# Varying a nanobody against a PspA/IM30 family protein

The starting design was a 126-residue nanobody, modelled against a helical surface of a PspA/IM30 family protein from Parabacteroides distasonis.

Target: MKKILSILRGKKQTERLSELRSQEIMRALDSALNNVEEQKVLADIRYHEEINNLGDDGVNYKSKINQLIEYKETIINADNTIQAINEIKKDLDSEVEDINP

Starting nanobody: QVQLQESGGGLVQAGGSLRLSCAASGSIFSLNIMGWYRQAPGKEREFVAGIFRSGSTLYADSVKGRFTISRDNAKNTVYLQMNSLKPEDTAVYYCAVGRATGINSRGYFVMSEEYWGQGTQVTVSS

A model of the two together, with the target as the first chain:
């Protein structure tokens, strides 16, 4: 951010910095979204594997149930985070529109 | 859009090795997984191996320990090293890249975006 500021000058500089800041924030949110979606998919896979094998192992039922709960919690938390990221993106789109009416 | 360039298929004797490559280009920032599917004659297409942008890997049980997936993020290229090949590995192998958002009730990826290569034949002779 500071290095970009040293390149930009004058009145137009303030306007370009706001645009650049918004672009950087949106890219960071998209990167976070990709990471959370990956975590969700991995947990989803492991949940399906465990649930499909539940009847194959008459021993360690408690351990399997605890593992299923952990995976499901991860999936739920990922969904909440995805929703929050998308809401932030919507709020930032509104702010960009306010800057460029 | 996304373009995929596959290479590396062919004919090999049982116990041999092949290495598949798939380079992706275009609008790929939102895509989180690259990988390989295969389809043998008269069978449904099946997942073989996948690798997330982070480097996390997934393998079908039938190939674990024999196949290794890797990626070069700078080149956006995925590789499938196939060792100890068996006649059962004979199939058309498809490179796939996409944005996985979950797993459905049947265990398949839920994809909001996906792109497929044309496929490359791998034939393992006895």
């Amino acid at each position: 951010m500071k290095k970009i500021l040293s390149i930009l000058r004058g009145k137009k500089q303030t306007e370009r910095l706001s645009e650049l800041r918004s672009q950087e924030i949106m890219r960071a949110l998209d990167s976070a979204l990709n990471n959370v979606e990956e975590q969700k998919v991995l947990a989803d896979i492991r949940y399906h594997e465990e649930i499909n094998n539940l009847g194959d192992d008459g021993v360690n039922y408690k351990s399997k149930i605890n593992q299923l709960i952990e995976y499901k919690e991860t999936i739920i938390n990922a969904d909440n985070t995805i929703q929050a990221i998308n809401e932030i993106k919507k709020d930032l789109d509104s702010e960009v529109e306010d800057i460029n009416p | 859009q996304v373009q995929l360039q596959e290479s590396g298929g062919g004919l090999v004797q049982a116990g041999g090795s092949l290495r598949l490559s798939c380079a992706a280009s275009g609008s790929i920032f939102s895509l989180n997984i690259m990988g390989w599917y295969r389809q043998a004659p008269g069978k449904e297409r099946e997942f073989v191996a996948g690798i997330f942008r982070s480097g996390s890997t997934l393998y079908a049980d039938s190939v674990k320990g024999r196949f290794t997936i890797s990626r070069d993020n700078a080149k956006n290229t995925v590789y499938l090293q196939m060792n100890s090949l068996k006649p059962e590995d004979t199939a058309v192998y498809y490179c796939a890249v996409g944005r996985a958002t979950g797993i459905n009730s049947r265990g398949y990826f839920v994809m909001s975006e996906e792109y497929w290569g044309q496929g490359t034949q791998v034939t393992v002779s006895s």

Numbering is sequential along each chain, not by an antibody scheme. Nothing was measured in a laboratory: every structure and outcome was computed.

In the binder's CDR2 loop, Phe52 and Leu58 lay against a hydrophobic patch formed by target Val41, Leu42 and Ile45, while Ser54 and Ser56 hydrogen-bonded to target Glu38. In CDR3, Arg99 formed a salt bridge with target Glu37, and Ala100, Ile103 and Phe109 joined the patch. The backbones of binder Thr101 and Ile103 bonded to target Lys40 and Asp44, respectively.

Each variant was compared with the parent sequence, the best design up to that point.

## 1. Binder positions 52 and 102

Threonine in place of Phe52, with tyrosine in place of Gly102, was computed to be unfavorable. The variant could not be placed reliably. Threonine may be too small to cover target Glu38, Val41 and Leu42 as the ring had, or tyrosine too bulky where glycine grazed target Val41 and Asp44.

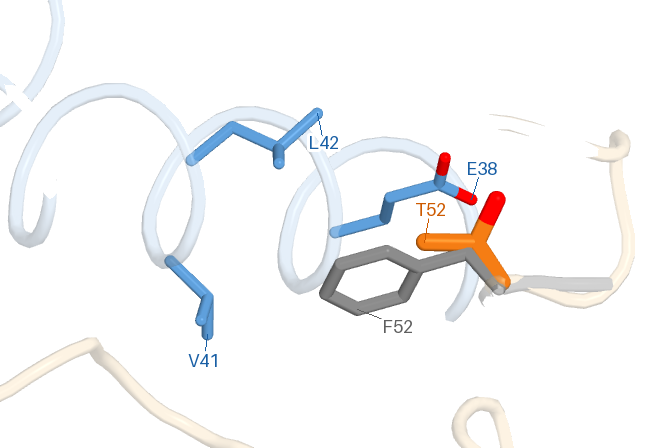
Threonine in place of Phe52, overlaid on the earlier pose near target Glu38, Val41 and Leu42, with the old side chain gray, the new one orange and target residues blue. The close-ups each come from a single predicted structure, whose polar contacts are dashed; the text goes by what most predictions agree on, which may be fewer bonds.

## 2. Binder positions 52 and 104

Tryptophan in place of Phe52 and leucine in place of Asn104 underperformed in silico. Again no dependable pose emerged. Asn104 had only brushed target His48, so a poor fit of the larger ring at 52 is a plausible, unproven cause.

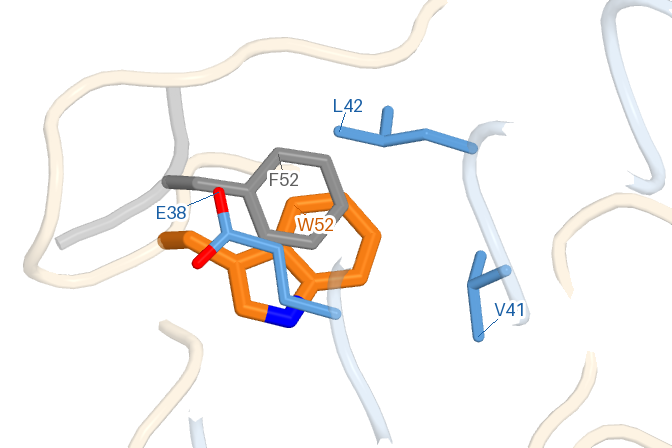
Tryptophan in place of Phe52, near target Glu38, Val41 and Leu42.

## 3. Binder positions 29 and 32

With serine in place of both Phe29 and Asn32, the variant was expected to be a stronger binder and became the parent sequence. These CDR1 positions had hardly met the target. Now Ser29 hydrogen-bonded to target Asp30 and, through its backbone, Asn34, while Ser32 rested on target Asn34 and bonded to Glu37. Small hydroxyl side chains apparently suited this acidic stretch, although binder Phe52 and Phe109 lost some hydrophobic contact.

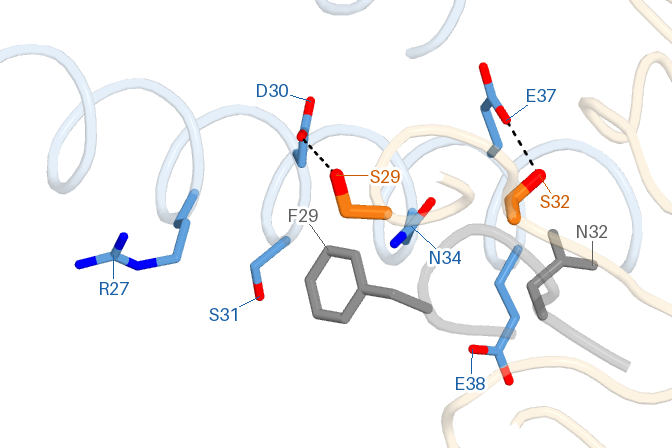
Serine in place of Phe29 and Asn32, with target Asp30, Asn34, Glu37 and their neighbours.

## 4. Binder positions 56 and 58

Threonine in place of Ser56 and asparagine in place of Leu58 were favored by the calculation and carried forward. Threonine kept a hydroxyl and the hydrogen bond to target Glu38, whereas Asn58 gave up leucine's contact with target Ile45. The contacts did not explain the gain.

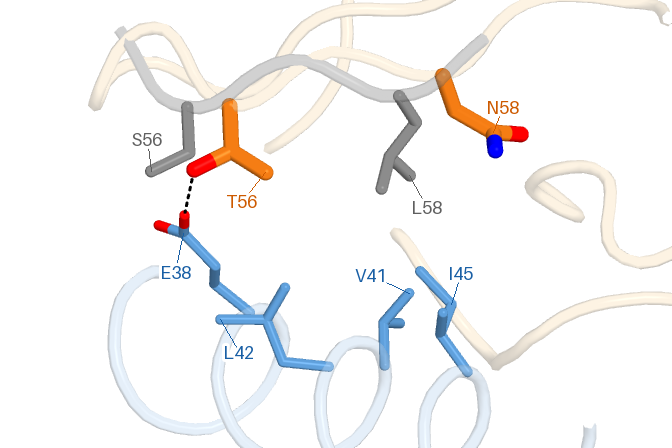
Threonine in place of Ser56 and asparagine in place of Leu58, beside target Glu38, Val41, Leu42 and Ile45.

## 5. Binder positions 54 and 109

Aspartate in place of Ser54, with valine in place of Phe109, was disfavored by the calculation. Position 54 lost its hydrogen bond to target Glu38, probably because the two carboxylates repel, and the shorter Val109 scarcely reached target Val41. The pose shifted, bringing binder Phe52 onto target Leu42 and Ile45 but breaking binder Ser29's hydrogen bonds.

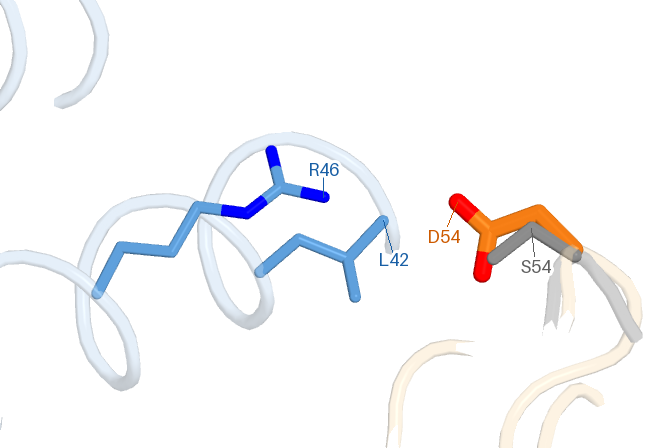
Aspartate in place of Ser54, near target Leu42 and Arg46, with the old binder overlaid on the new pose.

## 6. Binder positions 29 and 102

Leucine in place of Ser29 and aspartate in place of Gly102 gave a variant expected to be a much weaker binder. Leucine kept the backbone bond to target Asn34 but, lacking a hydroxyl, exchanged the bond to Asp30 for contact with Arg27. Asp102 brought negative charge close to target Asp44, and binder Ile103 lost its backbone bond there. Either change could have hurt.

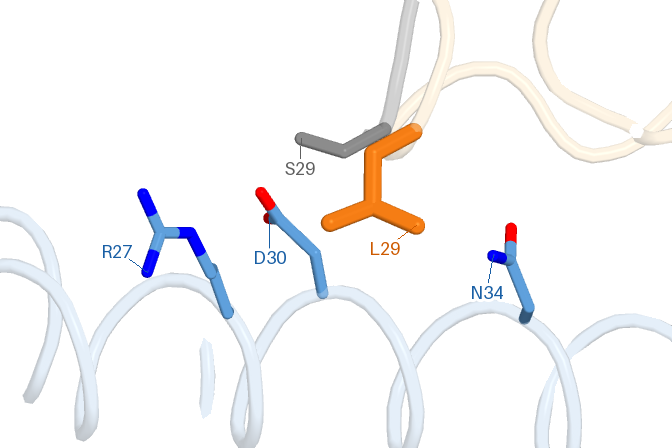
Leucine in place of Ser29, with target Arg27, Asp30 and Asn34.

## 7. Binder positions 29 and 53

Proline in place of Ser29, with lysine in place of Arg53, was computed to be strongly unfavorable. Proline, which has neither a hydroxyl nor a backbone NH, lost hold of target Asp30 and Asn34. Position 53 stayed at the fringe of target Asn34, making proline the likelier cause.

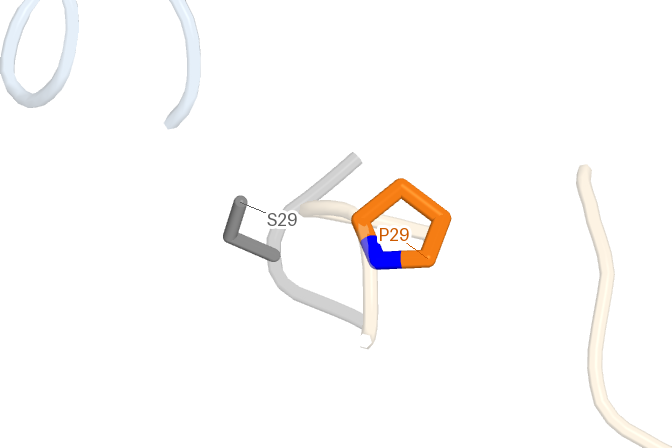
Proline in place of Ser29, with the old binder overlaid on the new pose and no target residue near enough to draw.

## 8. Binder positions 30 and 99

Threonine in place of Ser30 and phenylalanine in place of Arg99 underperformed badly in silico. The variant's placement was uncertain. Ser30 had been peripheral, whereas an uncharged ring cannot replace arginine's salt bridge to target Glu37, which suggests the larger loss was at 99.

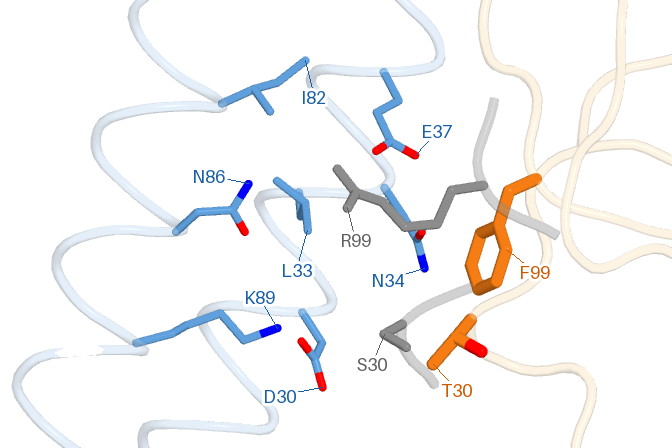
Threonine in place of Ser30 and phenylalanine in place of Arg99, with target residues including Asp30, Asn34, Glu37 and Lys89.

## 9. Binder positions 54 and 103

The variant with lysine in place of Ser54 and arginine in place of Ile103 was heavily disfavored by the calculation. No trustworthy pose was found. Ser54 had bonded to target Glu38, and Ile103 had nestled against target Asp44, Ile45 and His48. Despite the nearby acids, long positive side chains may have fitted poorly.

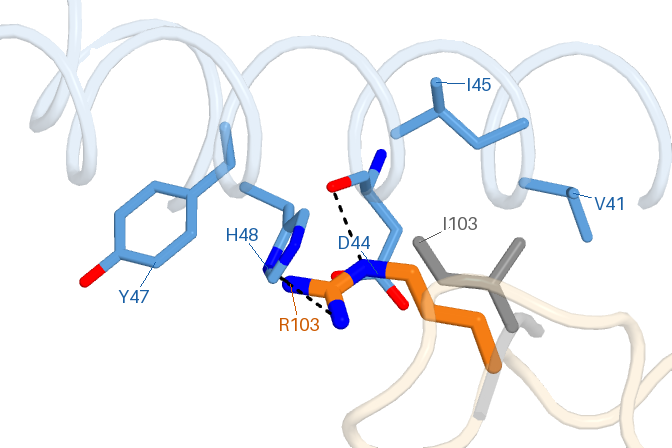
Arginine in place of Ile103, with target Val41, Asp44, Ile45, Tyr47 and His48.

## 10. Binder positions 29 and 30

With histidine in place of Ser29 and lysine in place of Ser30, the variant was expected to be a weaker binder. Like leucine, histidine leaned on target Arg27 and kept the backbone bond to Asn34 but lost the bond to Asp30. Lys30 touched target Asp30 without a salt bridge, apparently too little to compensate.

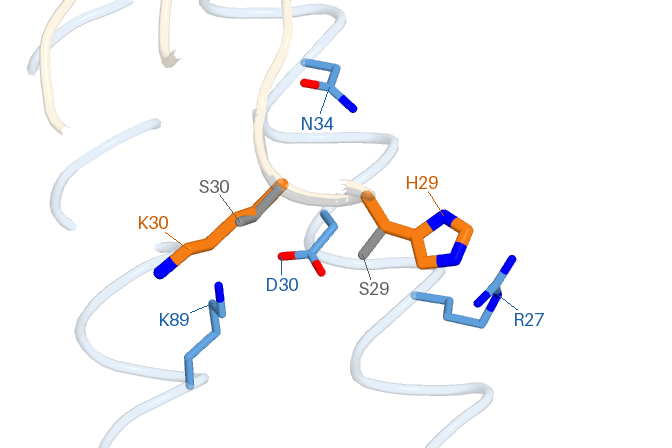
Histidine in place of Ser29 and lysine in place of Ser30, near target Arg27, Asp30, Asn34 and Lys89.

## 11. Binder positions 32 and 105

Asparagine in place of Ser32, with proline in place of Ser105, was computed to be highly unfavorable. Restoring asparagine removed the hydrogen bond to target Glu37 and the close fit against Asn34, and binder Ser29 lost its bond to target Asp30. Position 105 still only skimmed target His48, though proline may have constrained the loop.

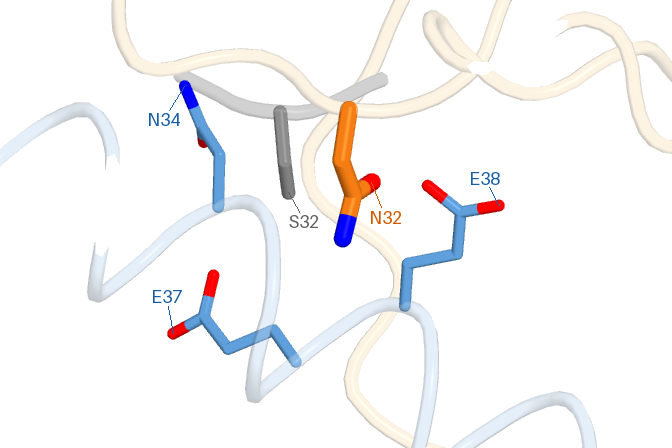
Asparagine in place of Ser32, with target Asn34, Glu37 and Glu38.

## 12. Binder positions 104 and 107

Aspartate in place of Asn104 and alanine in place of Gly107 outperformed the parent sequence in silico and were carried forward. Alanine's methyl group settled against target His48, which glycine had only grazed. Position 104 made no lasting contact before or after. The added packing may explain the gain, but neither change was tested alone.

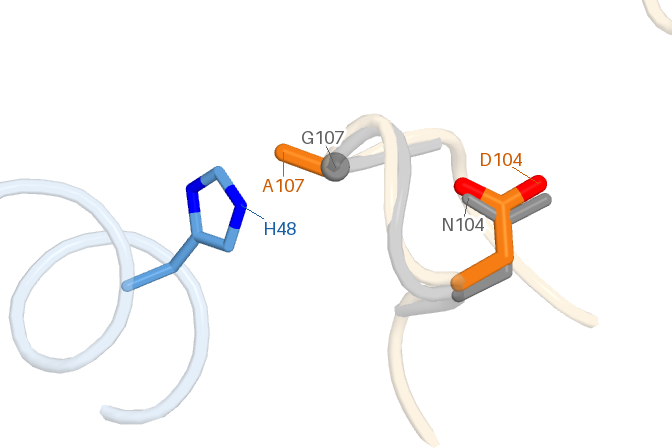
Aspartate in place of Asn104 and alanine in place of Gly107, with target His48.

## 13. Binder positions 31 and 105

Threonine in place of Leu31, with aspartate in place of Ser105, was disfavored by the calculation. Position 31 remained marginal to target Asn34, and Asp105 kept the backbone hydrogen bond that Ser105 now made to target His48. The contacts offered no explanation.

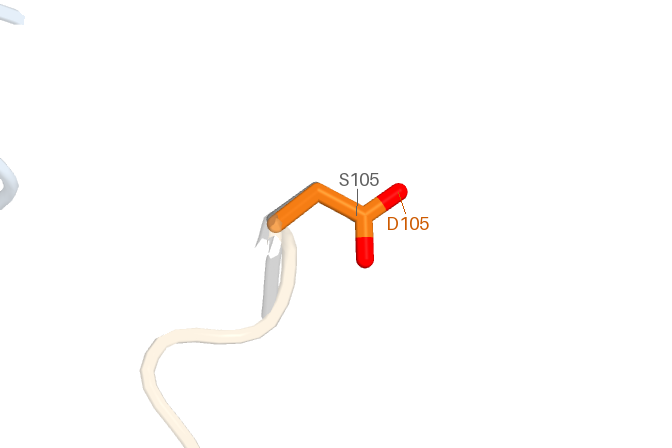
Aspartate in place of Ser105, with no target residue near enough to draw.

## 14. Binder positions 52 and 101

Serine in place of Phe52 and tryptophan in place of Thr101 gave a variant expected to be a far weaker binder. As with the earlier replacements of Phe52, its pose was unreliable. Serine would leave target Glu38 and Val41 less covered, and tryptophan might crowd the backbone bond from position 101 to target Lys40.

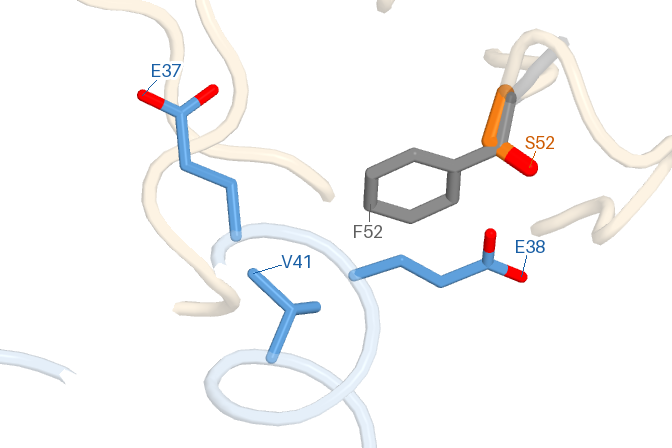
Serine in place of Phe52, overlaid on the earlier pose near target Glu37, Glu38 and Val41.

## 15. Binder positions 32 and 56

Asparagine in place of Ser32, with serine in place of Thr56, underperformed markedly in silico. Ser56 still bonded to target Glu38, and CDR2 gained contact with target Leu42 and Ile45. However, Asn32 again failed to bond to target Glu37, and binder Ser29 again let go of target Asp30. This repetition suggests that serine at 32 helped seat CDR1.

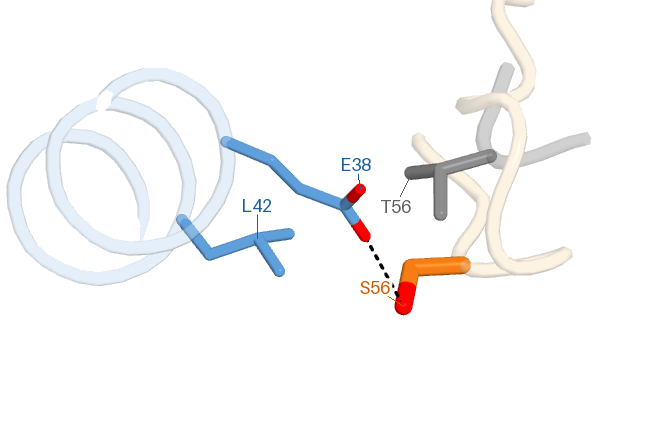
Serine in place of Thr56, with target Glu38 and Leu42.

## 16. Binder positions 99 and 107

Lysine in place of Arg99 and isoleucine in place of Ala107 were strongly disfavored by the calculation. Lysine preserved the salt bridge to target Glu37 but not arginine's close packing against it. Isoleucine lost alanine's contact with target His48, perhaps through excess bulk. Their separate effects remained unknown.

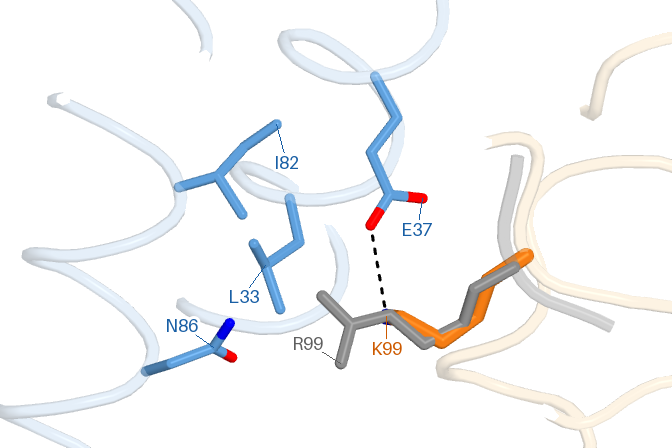
Lysine in place of Arg99, with target Leu33, Glu37, Ile82 and Asn86.

## The resulting design

Variant 12 was the best overall, carrying the changes to Ser29, Ser32, Thr56, Asn58, Asp104 and Ala107. It was expected to be a much stronger binder than the starting design, and its interface was predicted with moderate confidence.

Final nanobody: QVQLQESGGGLVQAGGSLRLSCAASGSISSLSIMGWYRQAPGKEREFVAGIFRSGTTNYADSVKGRFTISRDNAKNTVYLQMNSLKPEDTAVYYCAVGRATGIDSRAYFVMSEEYWGQGTQVTVSS

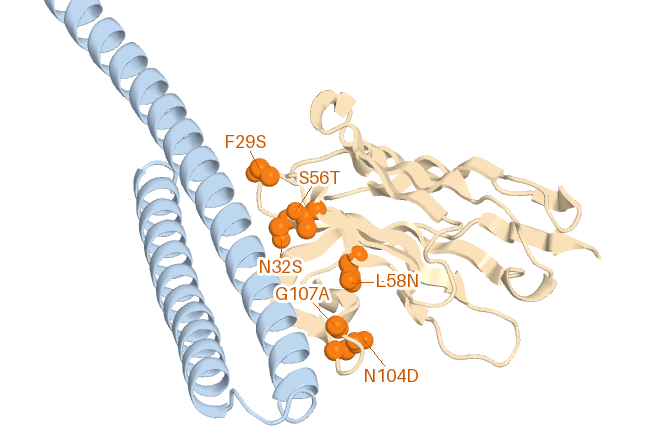
The final complex, with the target pale blue, the binder pale orange and the changed side chains as orange spheres.

## What this target wants from a binder

Because changes came in pairs, preferences at single positions are inferences. The predictions favored small hydroxyl side chains along the target's acidic stretch: binder Ser29 for Asp30, Ser32 for Glu37, and Ser54 and Thr56 for Glu38. Binder Arg99 supplied both charge and packing at target Glu37.

Further along, they favored well-fitted hydrophobic side chains: binder Phe52 and Phe109 over target Val41, Ile103 against Asp44, Ile45 and His48, and a small alanine at 107 against His48. Binder Thr101 and Ser105 added backbone bonds to target Lys40 and His48, respectively.

The calculations argued against replacing binder Phe52, Arg99 or Ile103, against larger side chains or proline at 29, and against asparagine at 32. They also disfavored variants with bulk at binder positions 101, 102 or 107, or with aspartate facing target Glu38 or Asp44.